# Shaping a nanobody against a cupin domain

The target, a cupin type-2 domain-containing protein: MDQNPVERVTLASLDLGDAARFSAVDVRRITIAPSIHPGAHWHDGPVFGVVESGSVHFRVGDQDEVILRSGDTFFEPGNATITRFDATNEGVTFLAWFPHPTGADPELTMGEFPPQDSTTPTAPRAR

The starting nanobody, numbered sequentially along its chain: EVQLVESGGGLVQAGGSLGLSCSASGLTFSDYTMGWYRQAPGKQREFVARIKSNGKTSYADTVKGRFTISRDNAKNTVYLQMNSLKPEDTAVYYCSSHEDFYGFYWGQGTLVTVSS

Folding the sequences together gives this model.
Amino acid sequence: MDQNPVERVTLASLDLGDAARFSAVDVRRITIAPSIHPGAHWHDGPVFGVVESGSVHFRVGDQDEVILRSGDTFFEPGNATITRFDATNEGVTFLAWFPHPTGADPELTMGEFPPQDSTTPTAPRAR
Amino acid sequence: EVQLVESGGGLVQAGGSLGLSCSASGLTFSDYTMGWYRQAPGKQREFVARIKSNGKTSYADTVKGRFTISRDNAKNTVYLQMNSLKPEDTAVYYCSSHEDFYGFYWGQGTLVTVSS
Repeated sequence: MDQNPVERVTLASLDLGDAARFSAVDVRRITIAPSIHPGAHWHDGPVFGVVESGSVHFRVGDQDEVILRSGDTFFEPGNATITRFDATNEGVTFLAWFPHPTGADPELTMGEFPPQDSTTPTAPRAR
Repeated sequence: EVQLVESGGGLVQAGGSLGLSCSASGLTFSDYTMGWYRQAPGKQREFVARIKSNGKTSYADTVKGRFTISRDNAKNTVYLQMNSLKPEDTAVYYCSSHEDFYGFYWGQGTLVTVSS
């Protein structure tokens, strides 16, 4: 009867850097239908999540891909390409926390980070 | 069945202006973030502009001050006014829409050619 009534397991310790400032958090439950593949994208801030049901292929940048299943947590760094977030044939439902400054909504951009600058010269300058 | 249909593309001289529009159907337009992306030959598709359901706008650095995105929720239409066009703005421009963070929809694209 005298067991410790509280058990704690640290699942992650994440360094967000000294410049991270958050005064609000949006929380979403998101369901992606079976076999839907949203494509590469990035967020303007960090995203923390946990899979409730189903499973998803997950990859940040060039890291190894993993399959996240119910109970698995994940982290999407801000300003980094999420190269895969594709529902398996089971689909996926997850909770996601989007911390942000008050008055600045979290944003998602399709494509790779950093955004490609189509107006930047790539050739050596000549006179 | 969500459909996004762009119009207004064409040939324009450098320094000129062009207005694009995108009509949306099959969605509750006022709830969606609307946007424009573009793809130049040999390059990846890149973000140009977006306008959220609350009216807030964001622009790629390469177009700030030259392009203006706007929406008319009564007409289910999003617009991109492009001023001071440069040859580097030559691309296929795609209308996009999404609710919250997933479920992106794309139009067929409209070609904008900026001649020098």

At the start, the nanobody's CDR3 lay against target strands bearing Arg28, Ile30, Phe98 and Leu108. CDR2 met the target's loop from Gly103 to Glu107, while the framework covered its Thr109 and Met110. All structures and effects here come from comparing computed models, with nothing measured. Each design was made from the parent, the best design up to that point.

## CDR3 and the target's strands

The first design put aspartate in place of Tyr32, arginine in place of Ser58 and asparagine in place of Phe101. Tyr32 had no steady contact, Ser58 hydrogen-bonded to the target's Glu107, and Phe101 lay against its Arg28, His43, Phe98, Pro106 and Leu108. Computed binding went down. Arg58 formed a salt bridge with the target's Asp44, but Asn101 covered less than the ring had. No single change could be blamed.

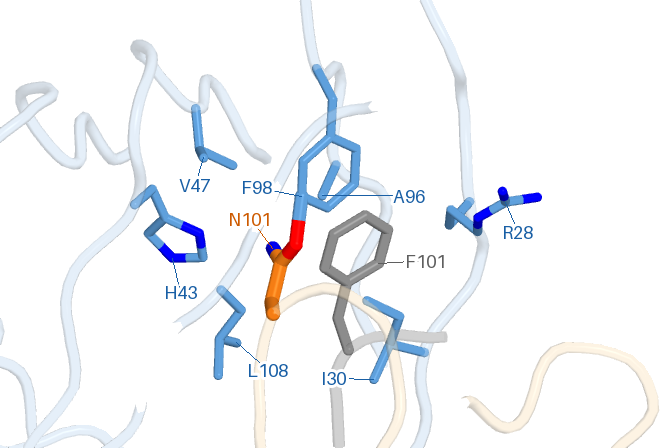
Asparagine in place of Phe101 near Arg28, His43 and Phe98, with the old side chain gray, the new one orange and target residues blue. In every panel, a dashed line is a polar contact in that particular model; the description keeps to bonds found in a majority of the models.

The next design combined asparagine in place of Phe101, phenylalanine in place of Gly103 and proline in place of Phe104. Gly103 had no steady partner, while Phe104 touched the target's Leu108 and Met110. It was predicted to bind more tightly and became the parent. Phe103 reached the target's Ile32, Pro38, His41, Leu108 and Met110, and Pro104 stayed on Met110. The new ring plausibly filled a largely nonpolar patch, though the three changes shared the credit.

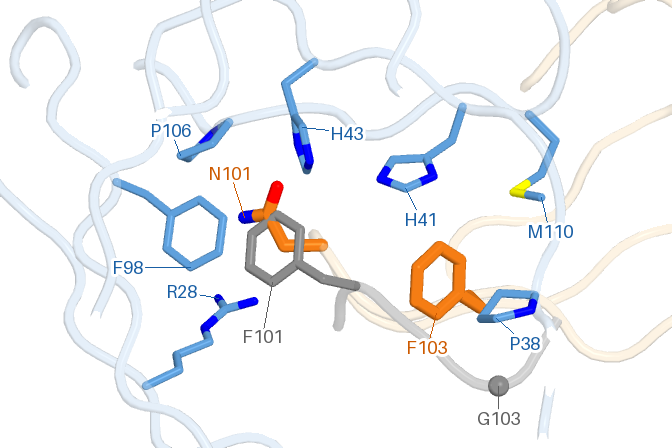
Asparagine in place of Phe101 and phenylalanine in place of Gly103, near target Pro38, His41, Phe98 and Met110.

## Beside the target's Met110

Tyrosine then went in place of Pro104, which touched only Met110. The design ranked lower. Tyr104 added packing and a hydrogen bond to the backbone of the target's Leu108, but neighboring Phe103 lost the target's His41. Proline may have been holding the loop in a useful shape.

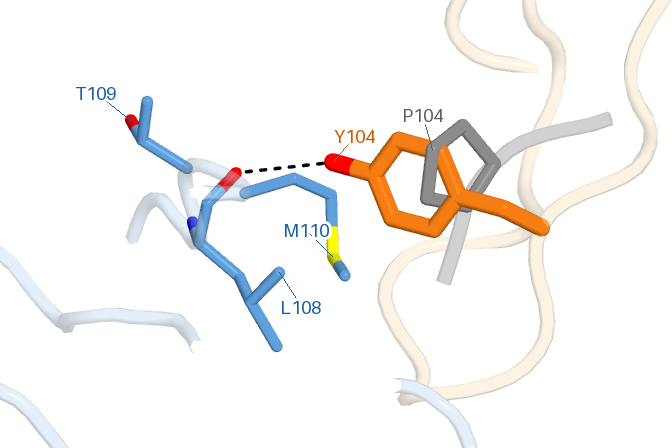
Tyrosine in place of Pro104, with target Leu108, Thr109 and Met110.

Leucine in place of Pro104 offered Met110 an aliphatic side chain. It was expected to reduce affinity. Leu104 kept that contact, yet Phe103 came off the target's Pro38, His41 and Leu108, again suggesting that proline positioned its neighbor.

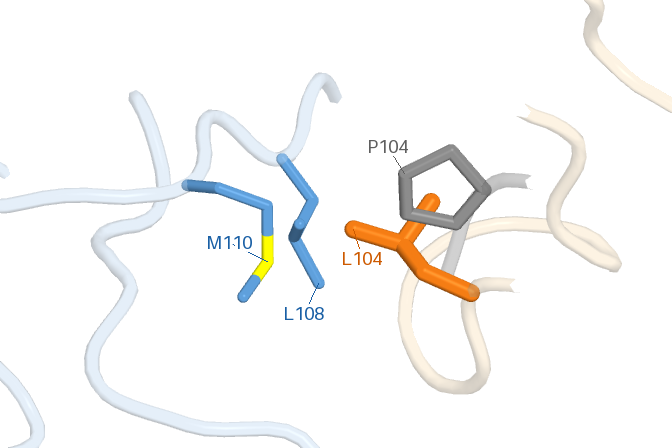
Leucine in place of Pro104, with target Leu108 and Met110.

## Positions 99 and 32

Proline was put in place of Glu99, a CDR3 residue with no steady target contact. Computed binding went up, and the change was kept. Pro99 made no steady contact either, but the binder's Tyr102 gained the target's His43, Phe98 and Leu108 as Asn101 withdrew. Restricting the backbone probably helped seat the tyrosine.

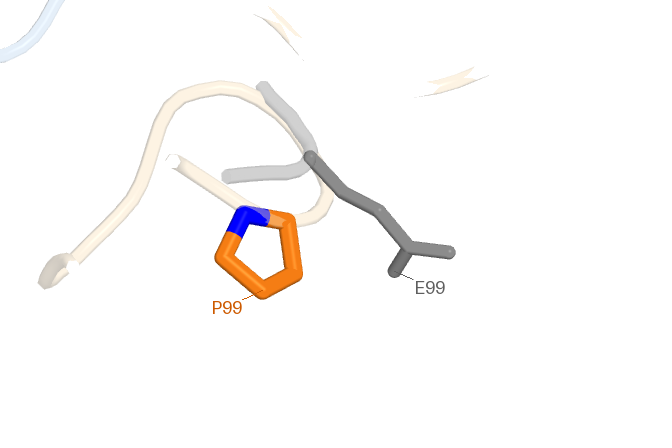
Proline in place of Glu99, with no target residue close enough to draw.

Aspartate in place of Tyr32, a CDR1 residue without a steady partner, was now tried alone. This was predicted to stabilize the complex and was carried forward. Asp32 also stayed clear of the target, and Tyr102 lost His43, so the contacts did not explain the gain.

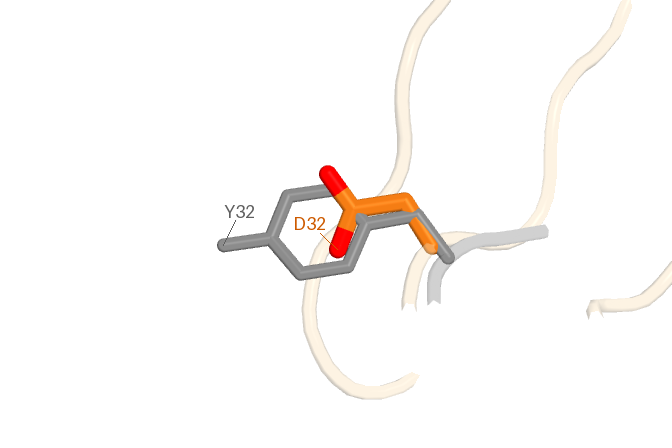
Aspartate in place of Tyr32, with no target residue within drawing range.

## CDR3 from Arg28 to Met110

Valine in place of Pro104 set a branched side chain where proline met the target's Met110. Computed binding fell sharply. Val104 still touched Met110, but the pose shifted and Phe103 lost Pro38 and His41. Nonpolar character apparently could not substitute for proline's backbone constraint.

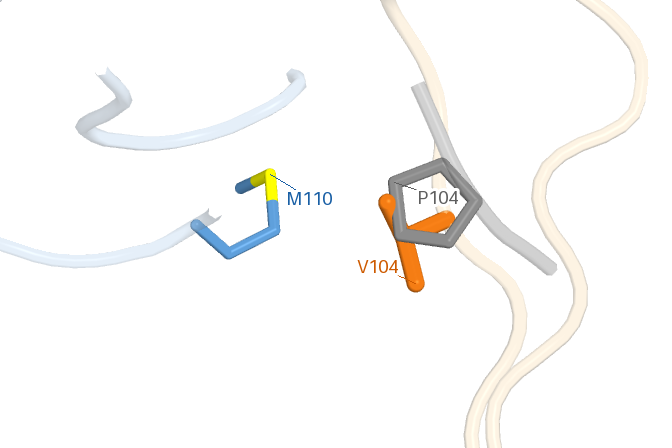
Valine in place of Pro104, beside target Met110.

Next came arginine in place of Tyr102, whose ring rested on the target's Ile30, Phe98 and Leu108. The design was predicted to bind much more weakly. Arg102 retained only Ile30. A flexible, charged chain likely suited this greasy pocket poorly, especially near the target's positive Arg28.

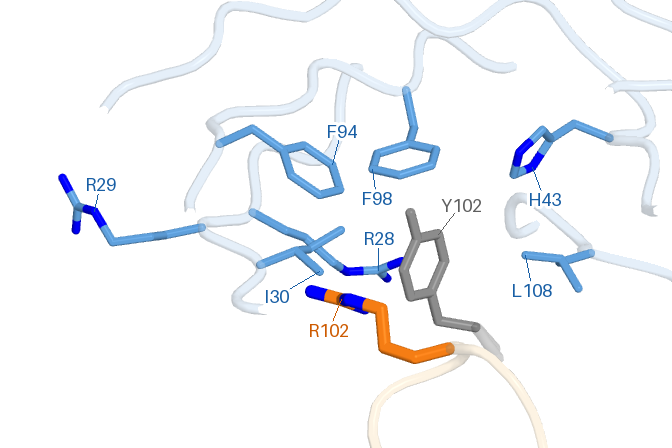
Arginine in place of Tyr102, among target Arg28, Ile30, Phe98 and Leu108.

Leucine was tried in place of Asp100, whose backbone hydrogen-bonded to the target's Arg28. This design ranked lower. Leu100 kept the bond and added packing on Arg28, while the framework's Thr62 lost the target's Asp117. A negative charge near the arginine may have been worth more than the packing.

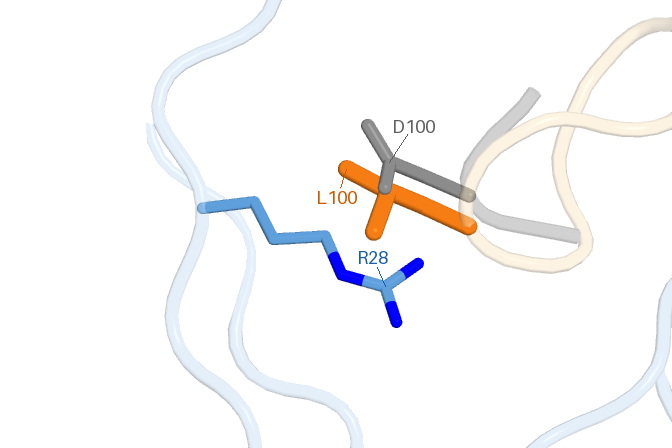
Leucine in place of Asp100, beside target Arg28.

Phenylalanine in place of Tyr102 removed just the hydroxyl from the ring on Ile30, Phe98 and Leu108. Predicted affinity declined. Phe102 kept those partners and added the target's Phe94, but Phe103 lost Met110. The hydroxyl may have helped orient the ring, although it showed no hydrogen bond to the target.

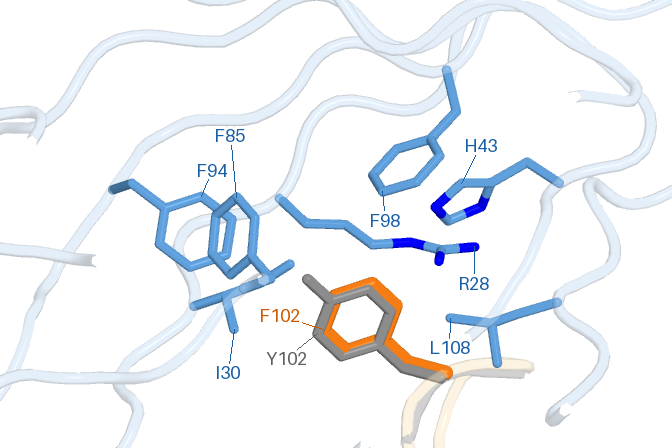
Phenylalanine in place of Tyr102, among target Ile30, Phe94, Phe98 and Leu108.

One design brought together threonine in place of Ser58, tryptophan in place of Asn101 and tyrosine in place of Phe103. Ser58 had no steady contact in this parent, Asn101 brushed target residues 105 to 108, and Phe103 lay on Pro38, His41, Leu108 and Met110. It ranked far lower. Thr58 grazed the target's Glu107, Trp101 reached its Arg28, Asp105 and Pro106, and Tyr103 kept the same partners. Added bulk or a buried hydroxyl might have been costly, but the contacts revealed no clear cause.

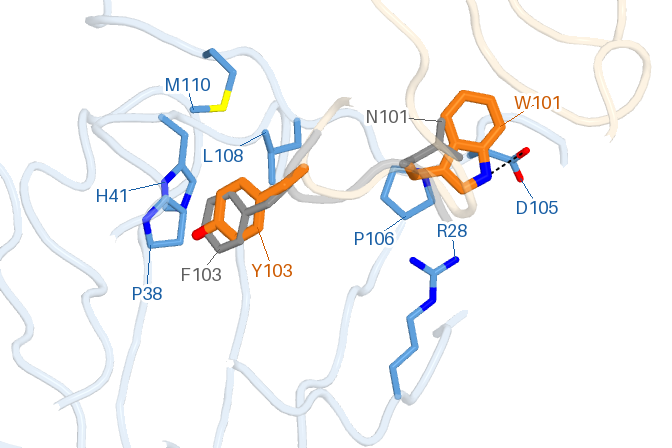
Tyrosine in place of Phe103 and tryptophan in place of Asn101, near target Arg28, His41, Pro106 and Met110.

Tryptophan in place of Tyr102 presented a larger ring to the target's Ile30, Phe98 and Leu108. It was predicted to destabilize the complex considerably. Trp102 touched all three, plus His43 and Phe94. Since arginine and phenylalanine also fell short, the pocket seemed to prefer tyrosine's particular shape and polarity over extra contact.

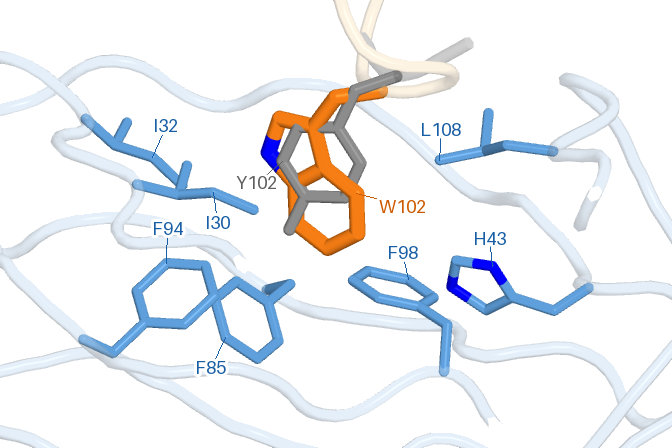
Tryptophan in place of Tyr102, among target Ile30, His43, Phe94 and Phe98.

Proline in place of Asp100, phenylalanine in place of Tyr102 and tryptophan in place of Phe103 arrived together. The old residues held the backbone bond to the target's Arg28 and both aromatic contact patches. Computed binding dropped steeply, and the model could not place the nanobody reliably. Altering adjacent anchors at once may have disrupted the loop's fit.

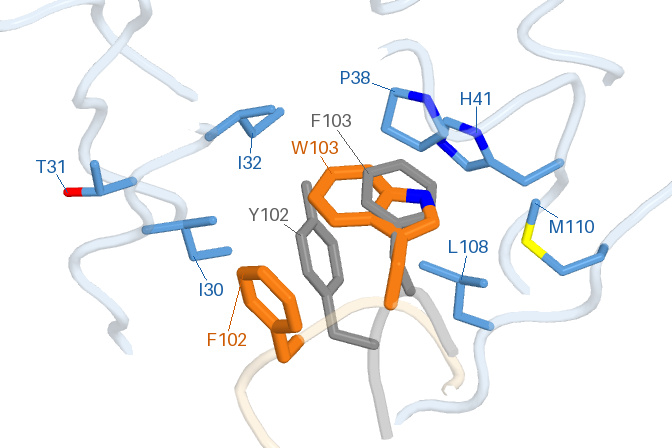
Tryptophan in place of Phe103 and phenylalanine in place of Tyr102, near target Ile30, Pro38, His41 and Met110.

Phenylalanine in place of Pro104 restored the starting residue beside the target's Met110. This was expected to reduce affinity greatly. Phe104 regained Leu108, but the pose moved, Tyr102 lost Phe98, and Phe103 lost Pro38 and His41. Every replacement for this proline had separated Phe103 from His41, supporting a role in shaping the loop.

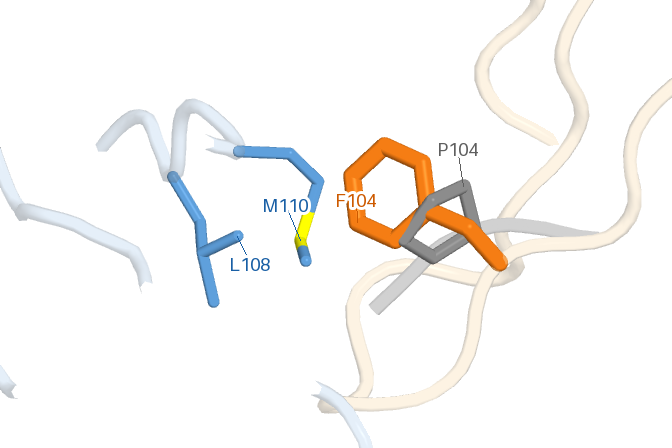
Phenylalanine in place of Pro104, with target Leu108 and Met110.

## CDR2, CDR3 and the target's acidic loop

Another design carried arginine in place of Lys56, aspartate in place of His98 and asparagine in place of Asp100. Lys56 and His98 grazed the target's Gly103 and Leu108, respectively, and Asp100 bonded to its Arg28. The result ranked far below the parent. Arg56 hydrogen-bonded to the backbone of the target's Gly103, but Asn100 only skimmed Arg28, and Tyr102 lost Phe98. The altered CDR3 charges may have unsettled the loop, though neither was isolated.

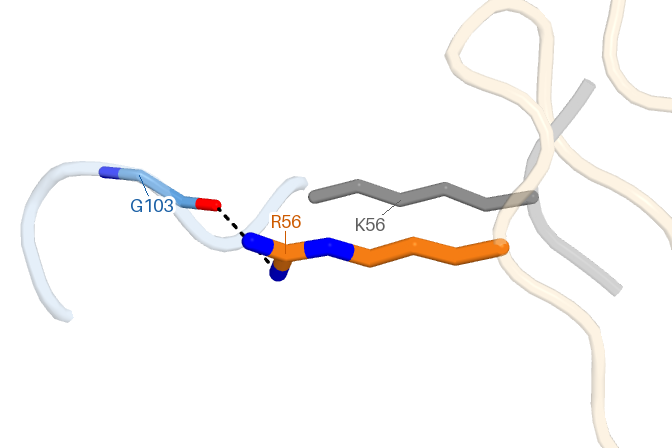
Arginine in place of Lys56, beside target Gly103.

Arginine went in place of Lys52, which formed a salt bridge with the target's Glu107. Computed binding was essentially unchanged, so the parent stayed. Arg52 kept the bridge and added a hydrogen bond to the backbone of the target's Asp105. Either positive side chain seemed adequate.

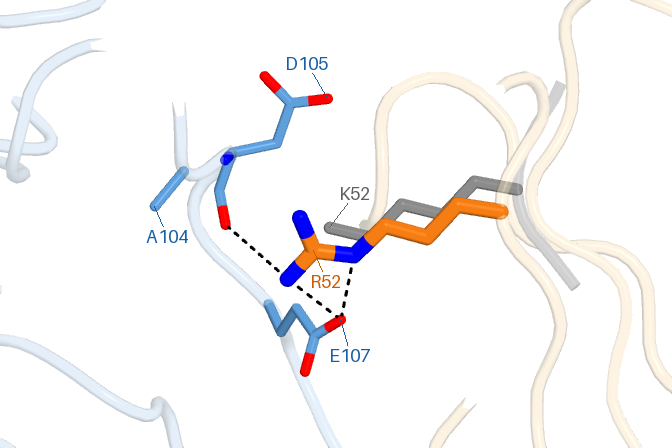
Arginine in place of Lys52, with target Ala104, Asp105 and Glu107.

Proline in place of Arg50 was joined by aspartate in place of Asn101 and leucine in place of Phe103. Arg50 hydrogen-bonded to the target's Thr109 and Leu108 backbone, Asn101 skirted the acidic loop, and Phe103 covered the Pro38 patch. The design was predicted to bind far more weakly, with no dependable docking position. Lost hydrogen bonds, charge repulsion and the missing ring could each have contributed.

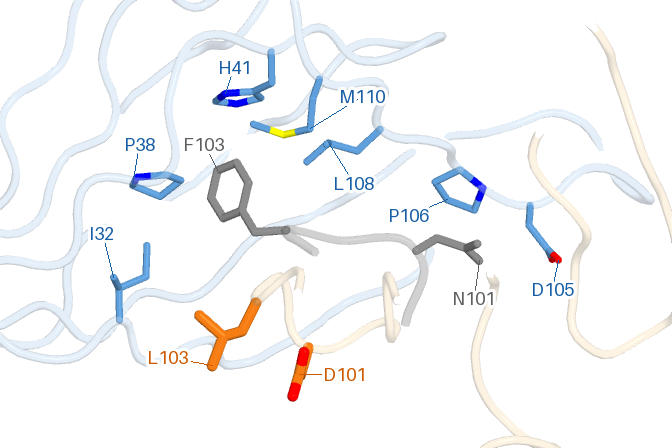
Leucine in place of Phe103 and aspartate in place of Asn101, laid onto the parent's pose near target Pro38, His41 and Asp105.

## The whole interface

The best design was the sixth, carrying Asp32, Pro99, Asn101, Phe103 and Pro104. It ranked far above the start, with a confidently predicted interface.

Its sequence: EVQLVESGGGLVQAGGSLGLSCSASGLTFSDDTMGWYRQAPGKQREFVARIKSNGKTSYADTVKGRFTISRDNAKNTVYLQMNSLKPEDTAVYYCSSHPDNYFPYWGQGTLVTVSS

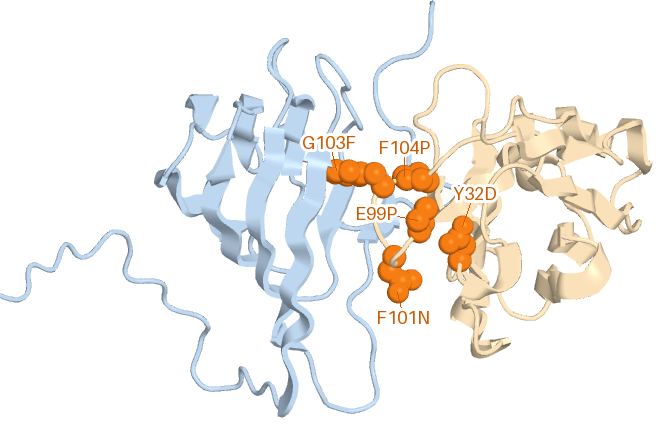
The whole complex, with the target pale blue, the nanobody pale orange and side chains that differ from the start as orange spheres.

The predictions favored two aromatic anchors in CDR3: Tyr102 on the target's Ile30, Phe98 and Leu108, and Phe103 on its Pro38, His41, Leu108 and Met110. Prolines at 99 and 104 appeared to position them. Aspartate was preferred at 100, near the target's Arg28, and for unexplained reasons at 32. Lysine or arginine at 52 suited the target's Glu107. The binder's Arg50, Tyr37, Phe47 and Trp106 held the target's 108 to 110 strand, though none was tested alone.

The models argued against replacing Pro104, putting a charged, larger or hydroxyl-free residue at 102, or changing several anchors together. Extra contacts often came with weaker predicted binding, so what this target appeared to want most was a loop that kept both rings seated.